The target is damage-inducible protein DinB, from the Terrabacteria group.

Target sequence: MRTITDPAERFDTPFTADEKQTLLGILAFQRDTLRWKVSGLSGTLLAYRHAPSDLSLGGLLKHLAVIEQAWVNVTFAGTVETPTWYAQYKAQQGRKDWTFATAADDSPEQLLTWLDEAQRSTEQIVAETEDLGTLAQEPFWEGQEASLRWILLHLIQEYARHLGHADLIREAIDGSVGI

Starting binder sequence: GYTVEDVLRILREEAAENGLTPNEYFIELQEPLFFYRLAEADGDVDDGDDEDVRFFAALDDALYIFAAEAQ

Here is the predicted structure of the unmutated complex.
């Protein structure tokens, strides 16, 4: 599991790679940026909520772990292997906002472990799939299935939007800035 | 419970109430649908007690019906 305390340690994005390596490289940069933005914080600070929002850095870690599992492991690959956090979800009786509502109860190490689990699953499935045009196993709206290309772009979009939130939350916590 | 027609009507109505197309709204529903699919595969569905579980069960059925008809 990568620890990133200096933003210069993030993977460089590959300016001249083919499409697959370019998308994977940009996604890796987003993941590294998240690890940087949460670096060095106690569980108490990860639980800090940026009023009036219910967003917290810990909640973002948990949310993004779920989003990767949902889109790649289950929707794209059709794999229904139960993630290790699923027992916690069942204990909450399937609450819709489970990730943000419960992240304060989890240690930093646990949140990062679930995120690493999800990211490794994504990396394996994408490595086994040669064509980005490959369609998801699970159906989408109106009889369409999302392509792996679309799913990777959606993950990049999810990370980028939430990293904007993370920038503001981190600044509120200790004045740290930078993208 | 919910019929396929009920689910489709509800999705269109809720999307419109939020200023979204049905596709945009469905993207936001993907997370709860994911949880439903995990529960079903694990044998852990308790749909008799939870309105949201019954709705997502019916949504999932509707999606598979659409996929079968498109083939």
């Amino acid at each position: 599991m990568r620890t990133i305390t200096d933003p210069a340690e993030r993977f460089d994005t590959p300016f001249t790679a083919d499409e697959k390596q370019t998308l994977l490289g940009i996604l890796a940069f987003q993941r590294d940026t998240l690890r940087w933005k949460v670096s060095g914080l106690s569980g108490t600070l990860l639980a800090y909520r940026h009023a009036p929002s219910d967003l917290s850095l810990g909640g973002l870690l948990k949310h993004l772990a779920v989003i990767e599992q949902a889109w790649v492991n289950v929707t794209f690959a059709g794999t229904v292997e139960t993630p290790t956090w699923y027992a916690q979800y069942k204990a909450q009786q399937g609450r819709k906002d489970w990730t943000f509502a419960t992240a304060a109860d989890d240690s930093p190490e646990q949140l990062l472990t679930w995120l690493d689990e999800a990211q490794r699953s994504t990396e394996q499935i994408v490595a086994e799939t040669e064509d980005l045009g490959t369609l998801a196993q699970e159906p989408f709206w109106e009889g369409q299935e999302a392509s792996l290309r679309w799913i990777l772009l959606h993950l990049i979009q999810e990370y980028a939007r939430h990293l904007g939130h993370a920038d503001l939350i981190r600044e509120a916590i200790d004045g740290s800035v930078g993208i | 419970g919910y019929t396929v027609e009920d689910v489709l009507r509800i999705l269109r109505e809720e999307a419109a109430e939020n200023g979204l197309t049905p596709n945009e709204y469905f993207i936001e529903l993907q997370e709860p649908l994911f949880f439903y699919r995990l529960a079903e595969a694990d044998g852990d569905v308790d749909d008799g007690d939870d309105e949201d579980v019954r709705f997502f069960a019916a949504l999932d059925d509707a999606l598979y019906i659409f996929a079968a008809e498109a083939q």

Nothing here is measured: every structure and every effect on binding is a computed prediction.

## Trial 1: F34W

Is predicted binding increased, decreased or unchanged by the binder edit F34W?

Decreased. The edit enlarges an aromatic side chain in helix 2, but neither version docks reliably, so contacts cannot explain the loss. The starting design remains the reference, the best design so far, on which each trial builds.

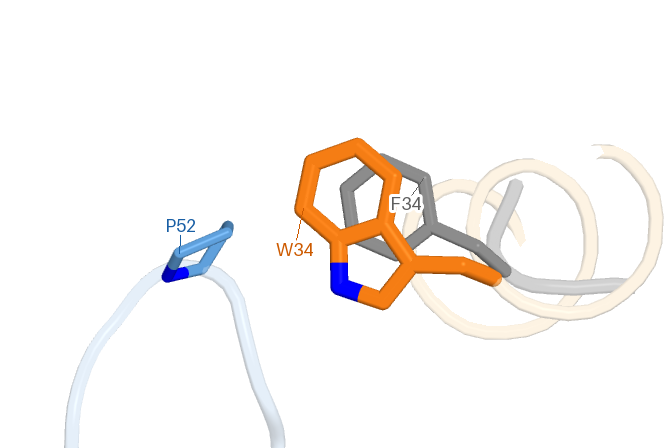
F34W near target P52, with the old binder laid onto the new pose, the old side chain gray, the new one orange and target residues blue. Throughout, dashed lines are the polar contacts of just the one model drawn; the text counts only contacts that most of the models share.

## Trial 2: Q30W

With Q30W, is modelled binding tightened or loosened?

Seemingly neither. Unlike the reference, this variant settles into a definite position, with W30 in helix 2 against target I67, A70 and W71. That greasy patch plausibly accommodates an indole ring, but no clear advantage follows, and Q30 stays.

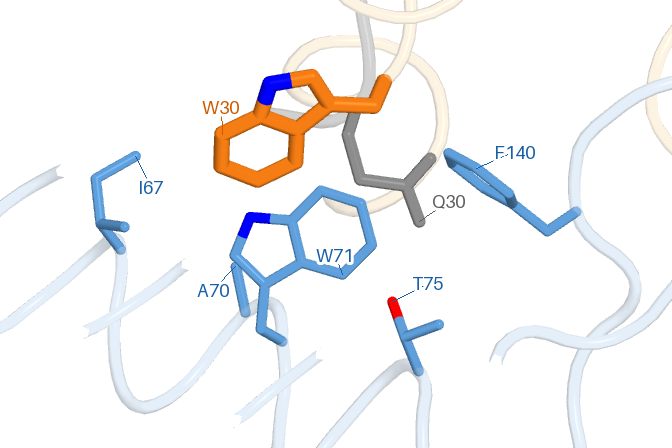
Q30W with target I67, A70, W71, T75 and F140.

## Trial 3: R37Y

What is the verdict on R37Y: tighter, looser or the same binding?

Looser, as predicted by the model. A flexible, positive side chain in helix 2 becomes a neutral ring. Without a trustworthy placement for either binder, the cause is unclear. R37 stays.

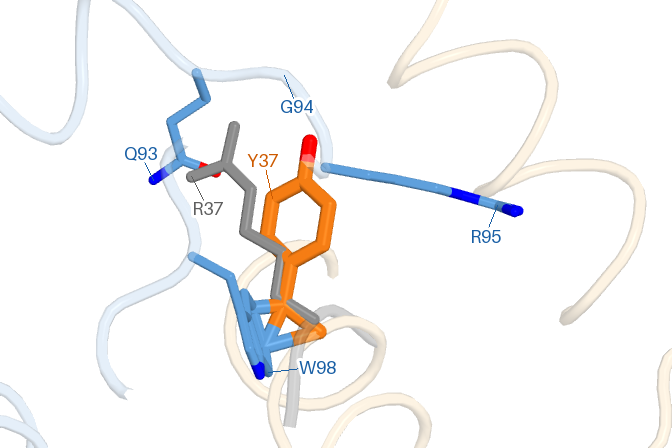
R37Y near target Q93, G94, R95 and W98, with the old binder laid onto the new pose.

## Trial 4: D42N

True or false: D42N makes the starting design a weaker binder?

True, it is predicted to weaken. Asparagine keeps roughly the shape of this helix 2 aspartate but lacks its charge. Both complexes are too uncertain to interpret, and the reference stands.

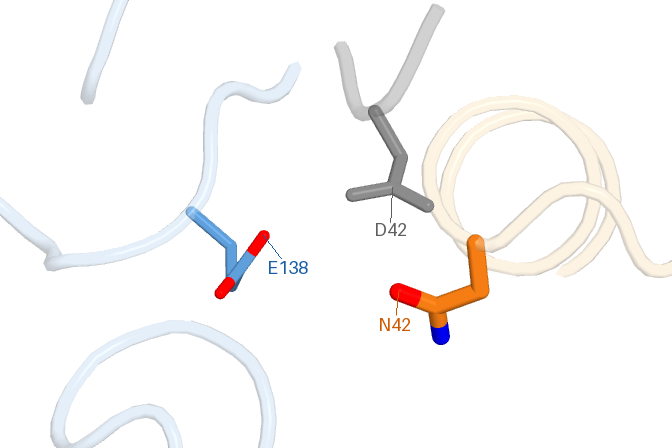
D42N near target E138, with the old binder laid onto the new pose.

## Trial 5: E31R

Does predicted binding get worse or better with E31R?

Worse, most likely. The edit reverses a charge in helix 2, but no dependable pose shows what either side chain meets. E31 is retained.

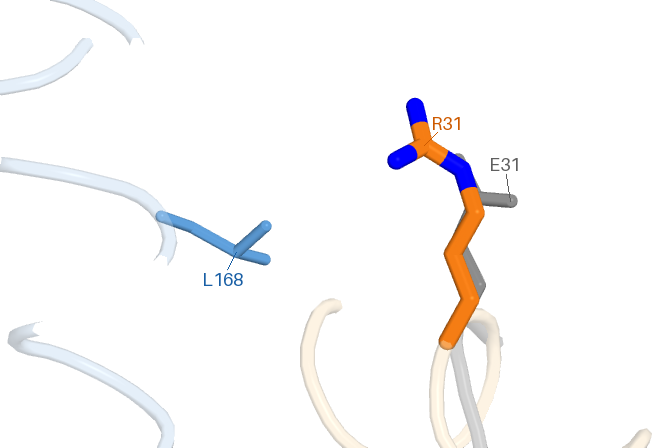
E31R near target L168, with the old binder laid onto the new pose.

## Trial 6: F34S

Does F34S leave computed binding increased, decreased or unchanged?

Decreased. Small, polar serine loses to phenylalanine, as bulky tryptophan does. This may mean that the position prefers a medium-sized ring, though the docking is again too uncertain to confirm it. F34 stays.

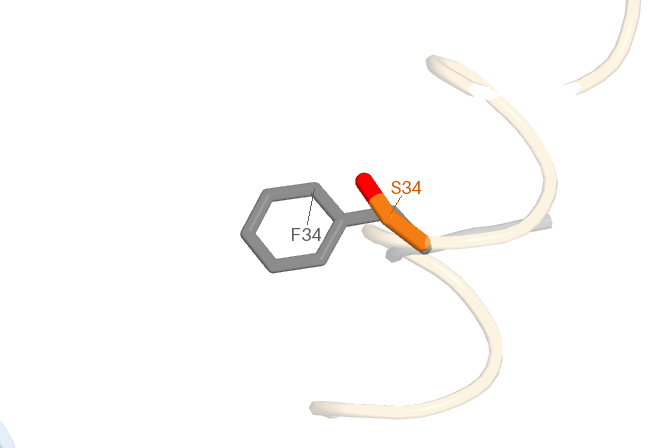
F34S, with the old binder laid onto the new pose and no target residue close enough to draw.

## Trial 7: F66M

With F66M, is binding tightened or loosened?

Tightened, by the look of the prediction. The binder now takes a well-defined position, with M66 in helix 3 resting against target E142. Flexible methionine may fit along the glutamate's carbon chain more easily than a rigid ring, although the old contacts are unknown. This variant becomes the reference.

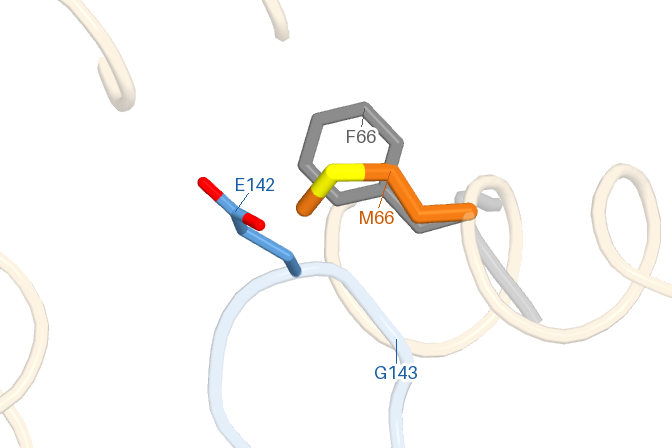
F66M with target E142 and G143.

## Trial 8: D42N

What is the verdict on D42N with M66 in place: tighter, looser or the same?

Far looser, in the model. Binder D42 lies against target Y86 in the reference, whereas the variant cannot be placed reliably. That packing alone does not explain why removing the charge costs so much here. The edit is set aside.

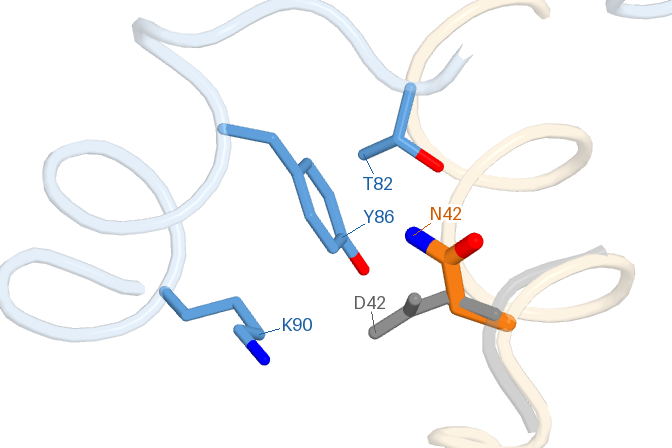
D42N near target T82, Y86 and K90, with the variant laid onto the earlier design's pose.

## Trial 9: R37E and L63D

True or false: R37E with L63D makes a weaker binder?

True, predicted binding becomes much weaker. In the reference, binder R37 forms a salt bridge with target E138 and a hydrogen bond to the backbone of P139, while L63 in helix 3 touches that proline. The variant has no settled pose. E37 could repel E138, and D63 puts a charge at a nonpolar contact, but their effects cannot be separated. Neither is kept.

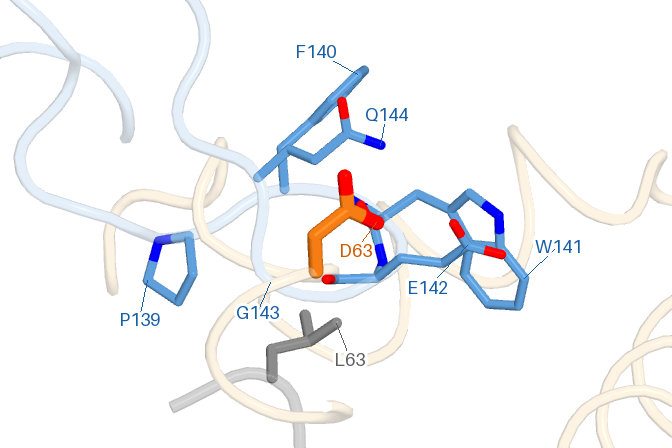
L63D near target P139 through Q144, with the variant laid onto the earlier design's pose.

## Trial 10: L8R

Is predicted binding increased, decreased or unchanged by L8R?

Greatly increased. L8 in helix 1 makes no consistent target contact, but R8 lies against target W141 and E142 and forms a salt bridge with the latter. Arginine seems suited to this loop, offering a long stem to the ring and a positive tip to the acid.

Elsewhere, binder V7 gains contact with target W141, binder R12 pairs with E142, and binder N23 hydrogen-bonds to Q144. In exchange, binder Q30 leaves target F140, R37 loses its backbone bond to P139, and L63 leaves that proline. L8R joins F66M in the reference.

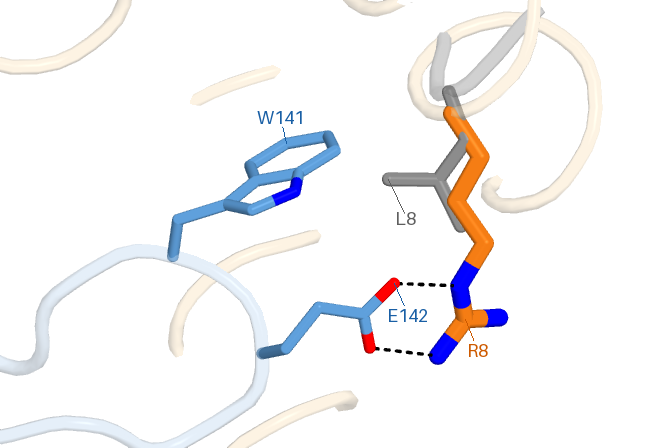
L8R with target W141 and E142.

## Trial 11: L11R and F26W

With L11R and F26W, is modelled binding tightened or loosened?

Sharply loosened, by the look of it. Binder L11 in helix 1 and F26 in helix 2 both meet target W141, and F26 also touches F140. The variant no longer docks convincingly. Added charge, added bulk or both may disrupt this hydrophobic cluster. Both edits are dropped.

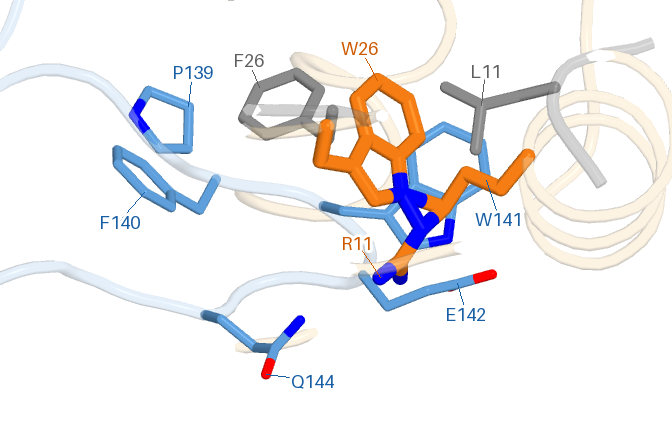
F26W and L11R near target P139, F140, W141, E142 and Q144, with the variant laid onto the earlier design's pose.

## Trial 12: F34Y

What is the verdict on F34Y: tighter, looser or the same binding?

About the same, by prediction. Either ring sits against target V66, Q69, A70, V74 and W85. The site appears to tolerate an added hydroxyl without rewarding it, consistent with a preference for this ring size. The reference keeps F34.

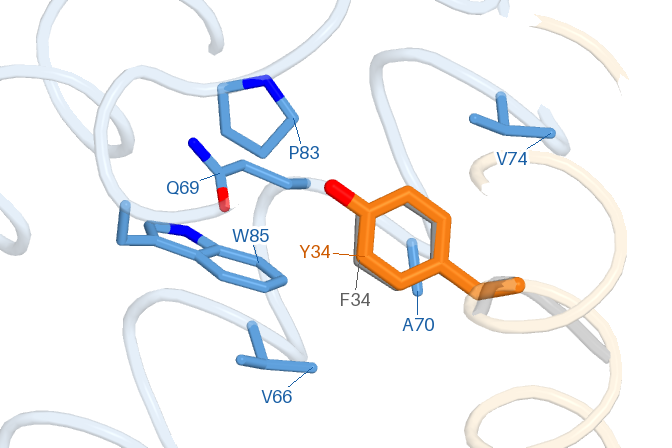
F34Y with target V66, Q69, A70, V74, P83 and W85.

## Trial 13: L11I and D42N

True or false: L11I with D42N makes a weaker binder?

False, it is predicted to become stronger. Binder I11 touches target W141, as leucine does. N42 keeps the contact with target Y86, but trades aspartate's salt bridge to K90 for a hydrogen bond to T82.

D42N alone fares badly in earlier backgrounds, so its effect may depend on context, or L11I may outweigh a cost. Neither edit can take the credit individually, and both enter the reference.

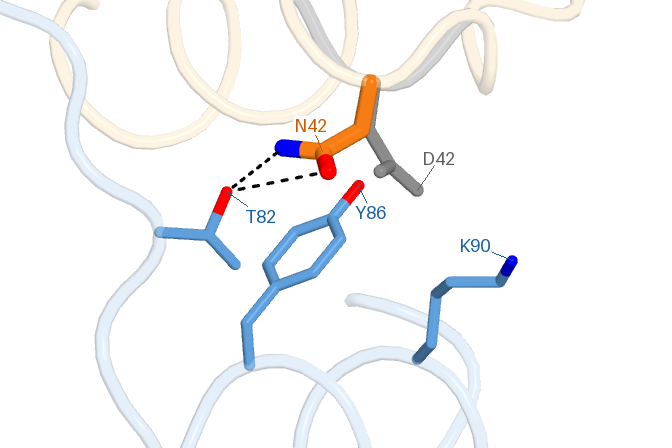
D42N with target T82, Y86 and K90.

## Trial 14: R12V

Does predicted binding get worse or better with R12V?

Most likely neither. R12 in helix 1 forms a salt bridge with target E142, while valine finds no lasting partner. The bridge may be dispensable because binder R8 already pairs with that glutamate. R12 stays.

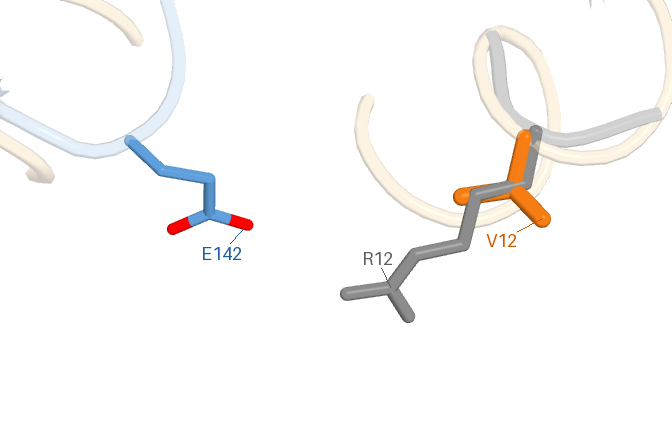
R12V with target E142.

## Trial 15: Q30Y

Does Q30Y leave computed binding increased, decreased or unchanged?

Decreased. Binder Q30 touches target W71 and hydrogen-bonds to T75. Tyrosine keeps these interactions, adds packing against A70 and T75, and bonds to the backbone of A70.

Other contacts shift, however. Binder F34, A41 and A67 lose target Q69, V80 and P139, respectively, while binder I27 reaches F140 and both R37 and L63 regain P139. The ring may nudge the binder into a poorer overall fit despite its richer local contacts. Q30 stays.

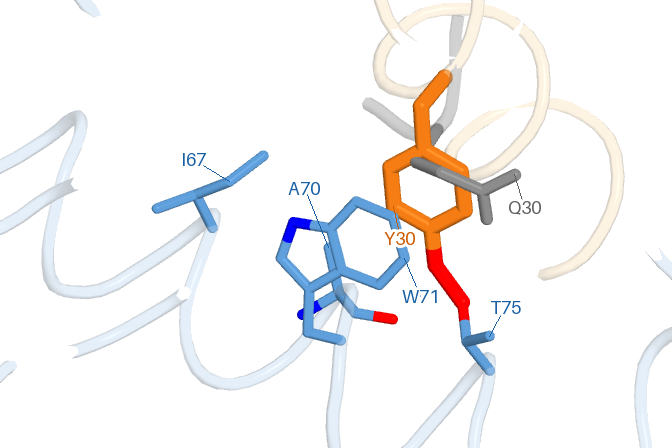
Q30Y with target I67, A70, W71 and T75.

## Trial 16: L59R

With L59R, is modelled binding tightened or loosened?

Greatly loosened, it seems. L59 in helix 3 only grazes target W141, yet the variant loses any reliable placement. So slight a contact does not explain the result; perhaps leucine supports the binder's own fold. The reference is unchanged.

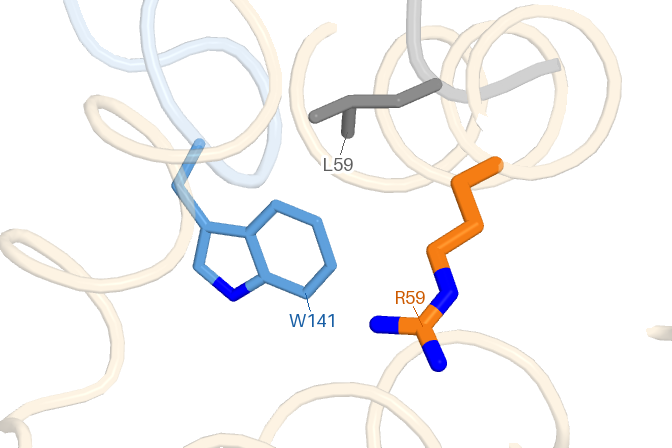
L59R near target W141, with the variant laid onto the earlier design's pose.

## Trial 17: Q30F and F35M

What is the verdict on Q30F with F35M: tighter, looser or the same?

Far looser, in the prediction. Binder F30 rests on target A70, W71 and T75 but cannot make glutamine's hydrogen bond. Further along helix 2, M35 retains phenylalanine's contacts with target W85, Y89 and W98 but loses V66.

As with Q30Y, binder A41 and A67 let go of V80 and P139, while R37 and L63 regain P139. This suggests a similar shift, though either edit could drive the loss. Neither is kept.

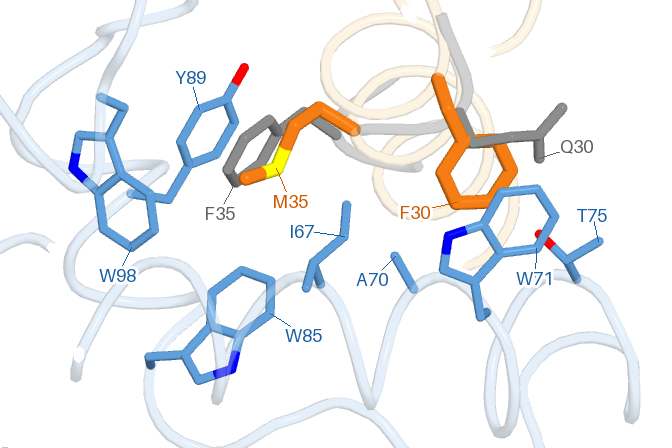
F35M and Q30F with target I67, A70, W71, T75, W85, Y89 and W98.

## What the predictions favor

The best design comes from trial 13. It carries L8R, L11I, D42N and F66M, and is predicted to bind far better than the start, with a confidently modelled interface.

Final sequence: GYTVEDVRRIIREEAAENGLTPNEYFIELQEPLFFYRLAEANGDVDDGDDEDVRFFAALDDALYIMAAEAQ

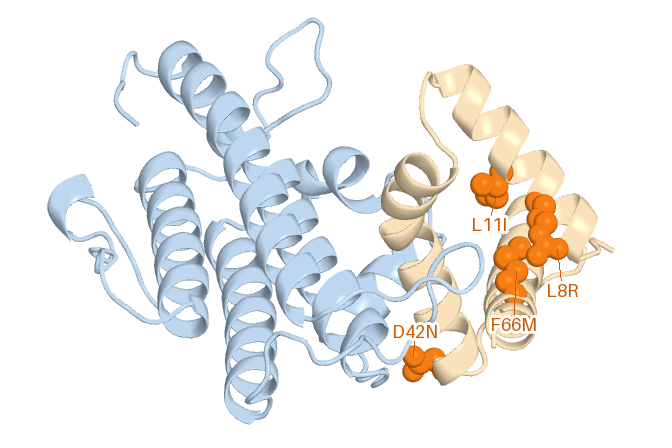
The whole final complex, with the target pale blue, the binder pale orange and side chains that differ from the start as orange spheres.

Along the target's E138 to Q144 loop, the predictions favor nonpolar side chains around the aromatic rings and positive charges beside the acids. Binder V7, I11, P22, F26, L63 and M66 surround target W141. Binder R8 pairs with E142 and R37 with E138, while the charge at position 12 appears optional.

On the neighboring hydrophobic surface, they favor phenylalanine or tyrosine at binder position 34, with F35 and L38 also meeting target W85. Polar contacts complete the interface: binder Q30 bonds to target T75, N42 to T82, and D44 to Y86 and K90. N42 is supported only in the company of the other retained edits.

The predictions argue against serine or tryptophan at binder position 34, arginine at 31 or 59, and tyrosine at 37, as well as the pairs R37E with L63D, L11R with F26W, and Q30F with F35M. They favor keeping glutamine at position 30, where no variant bearing a ring improves on its reference.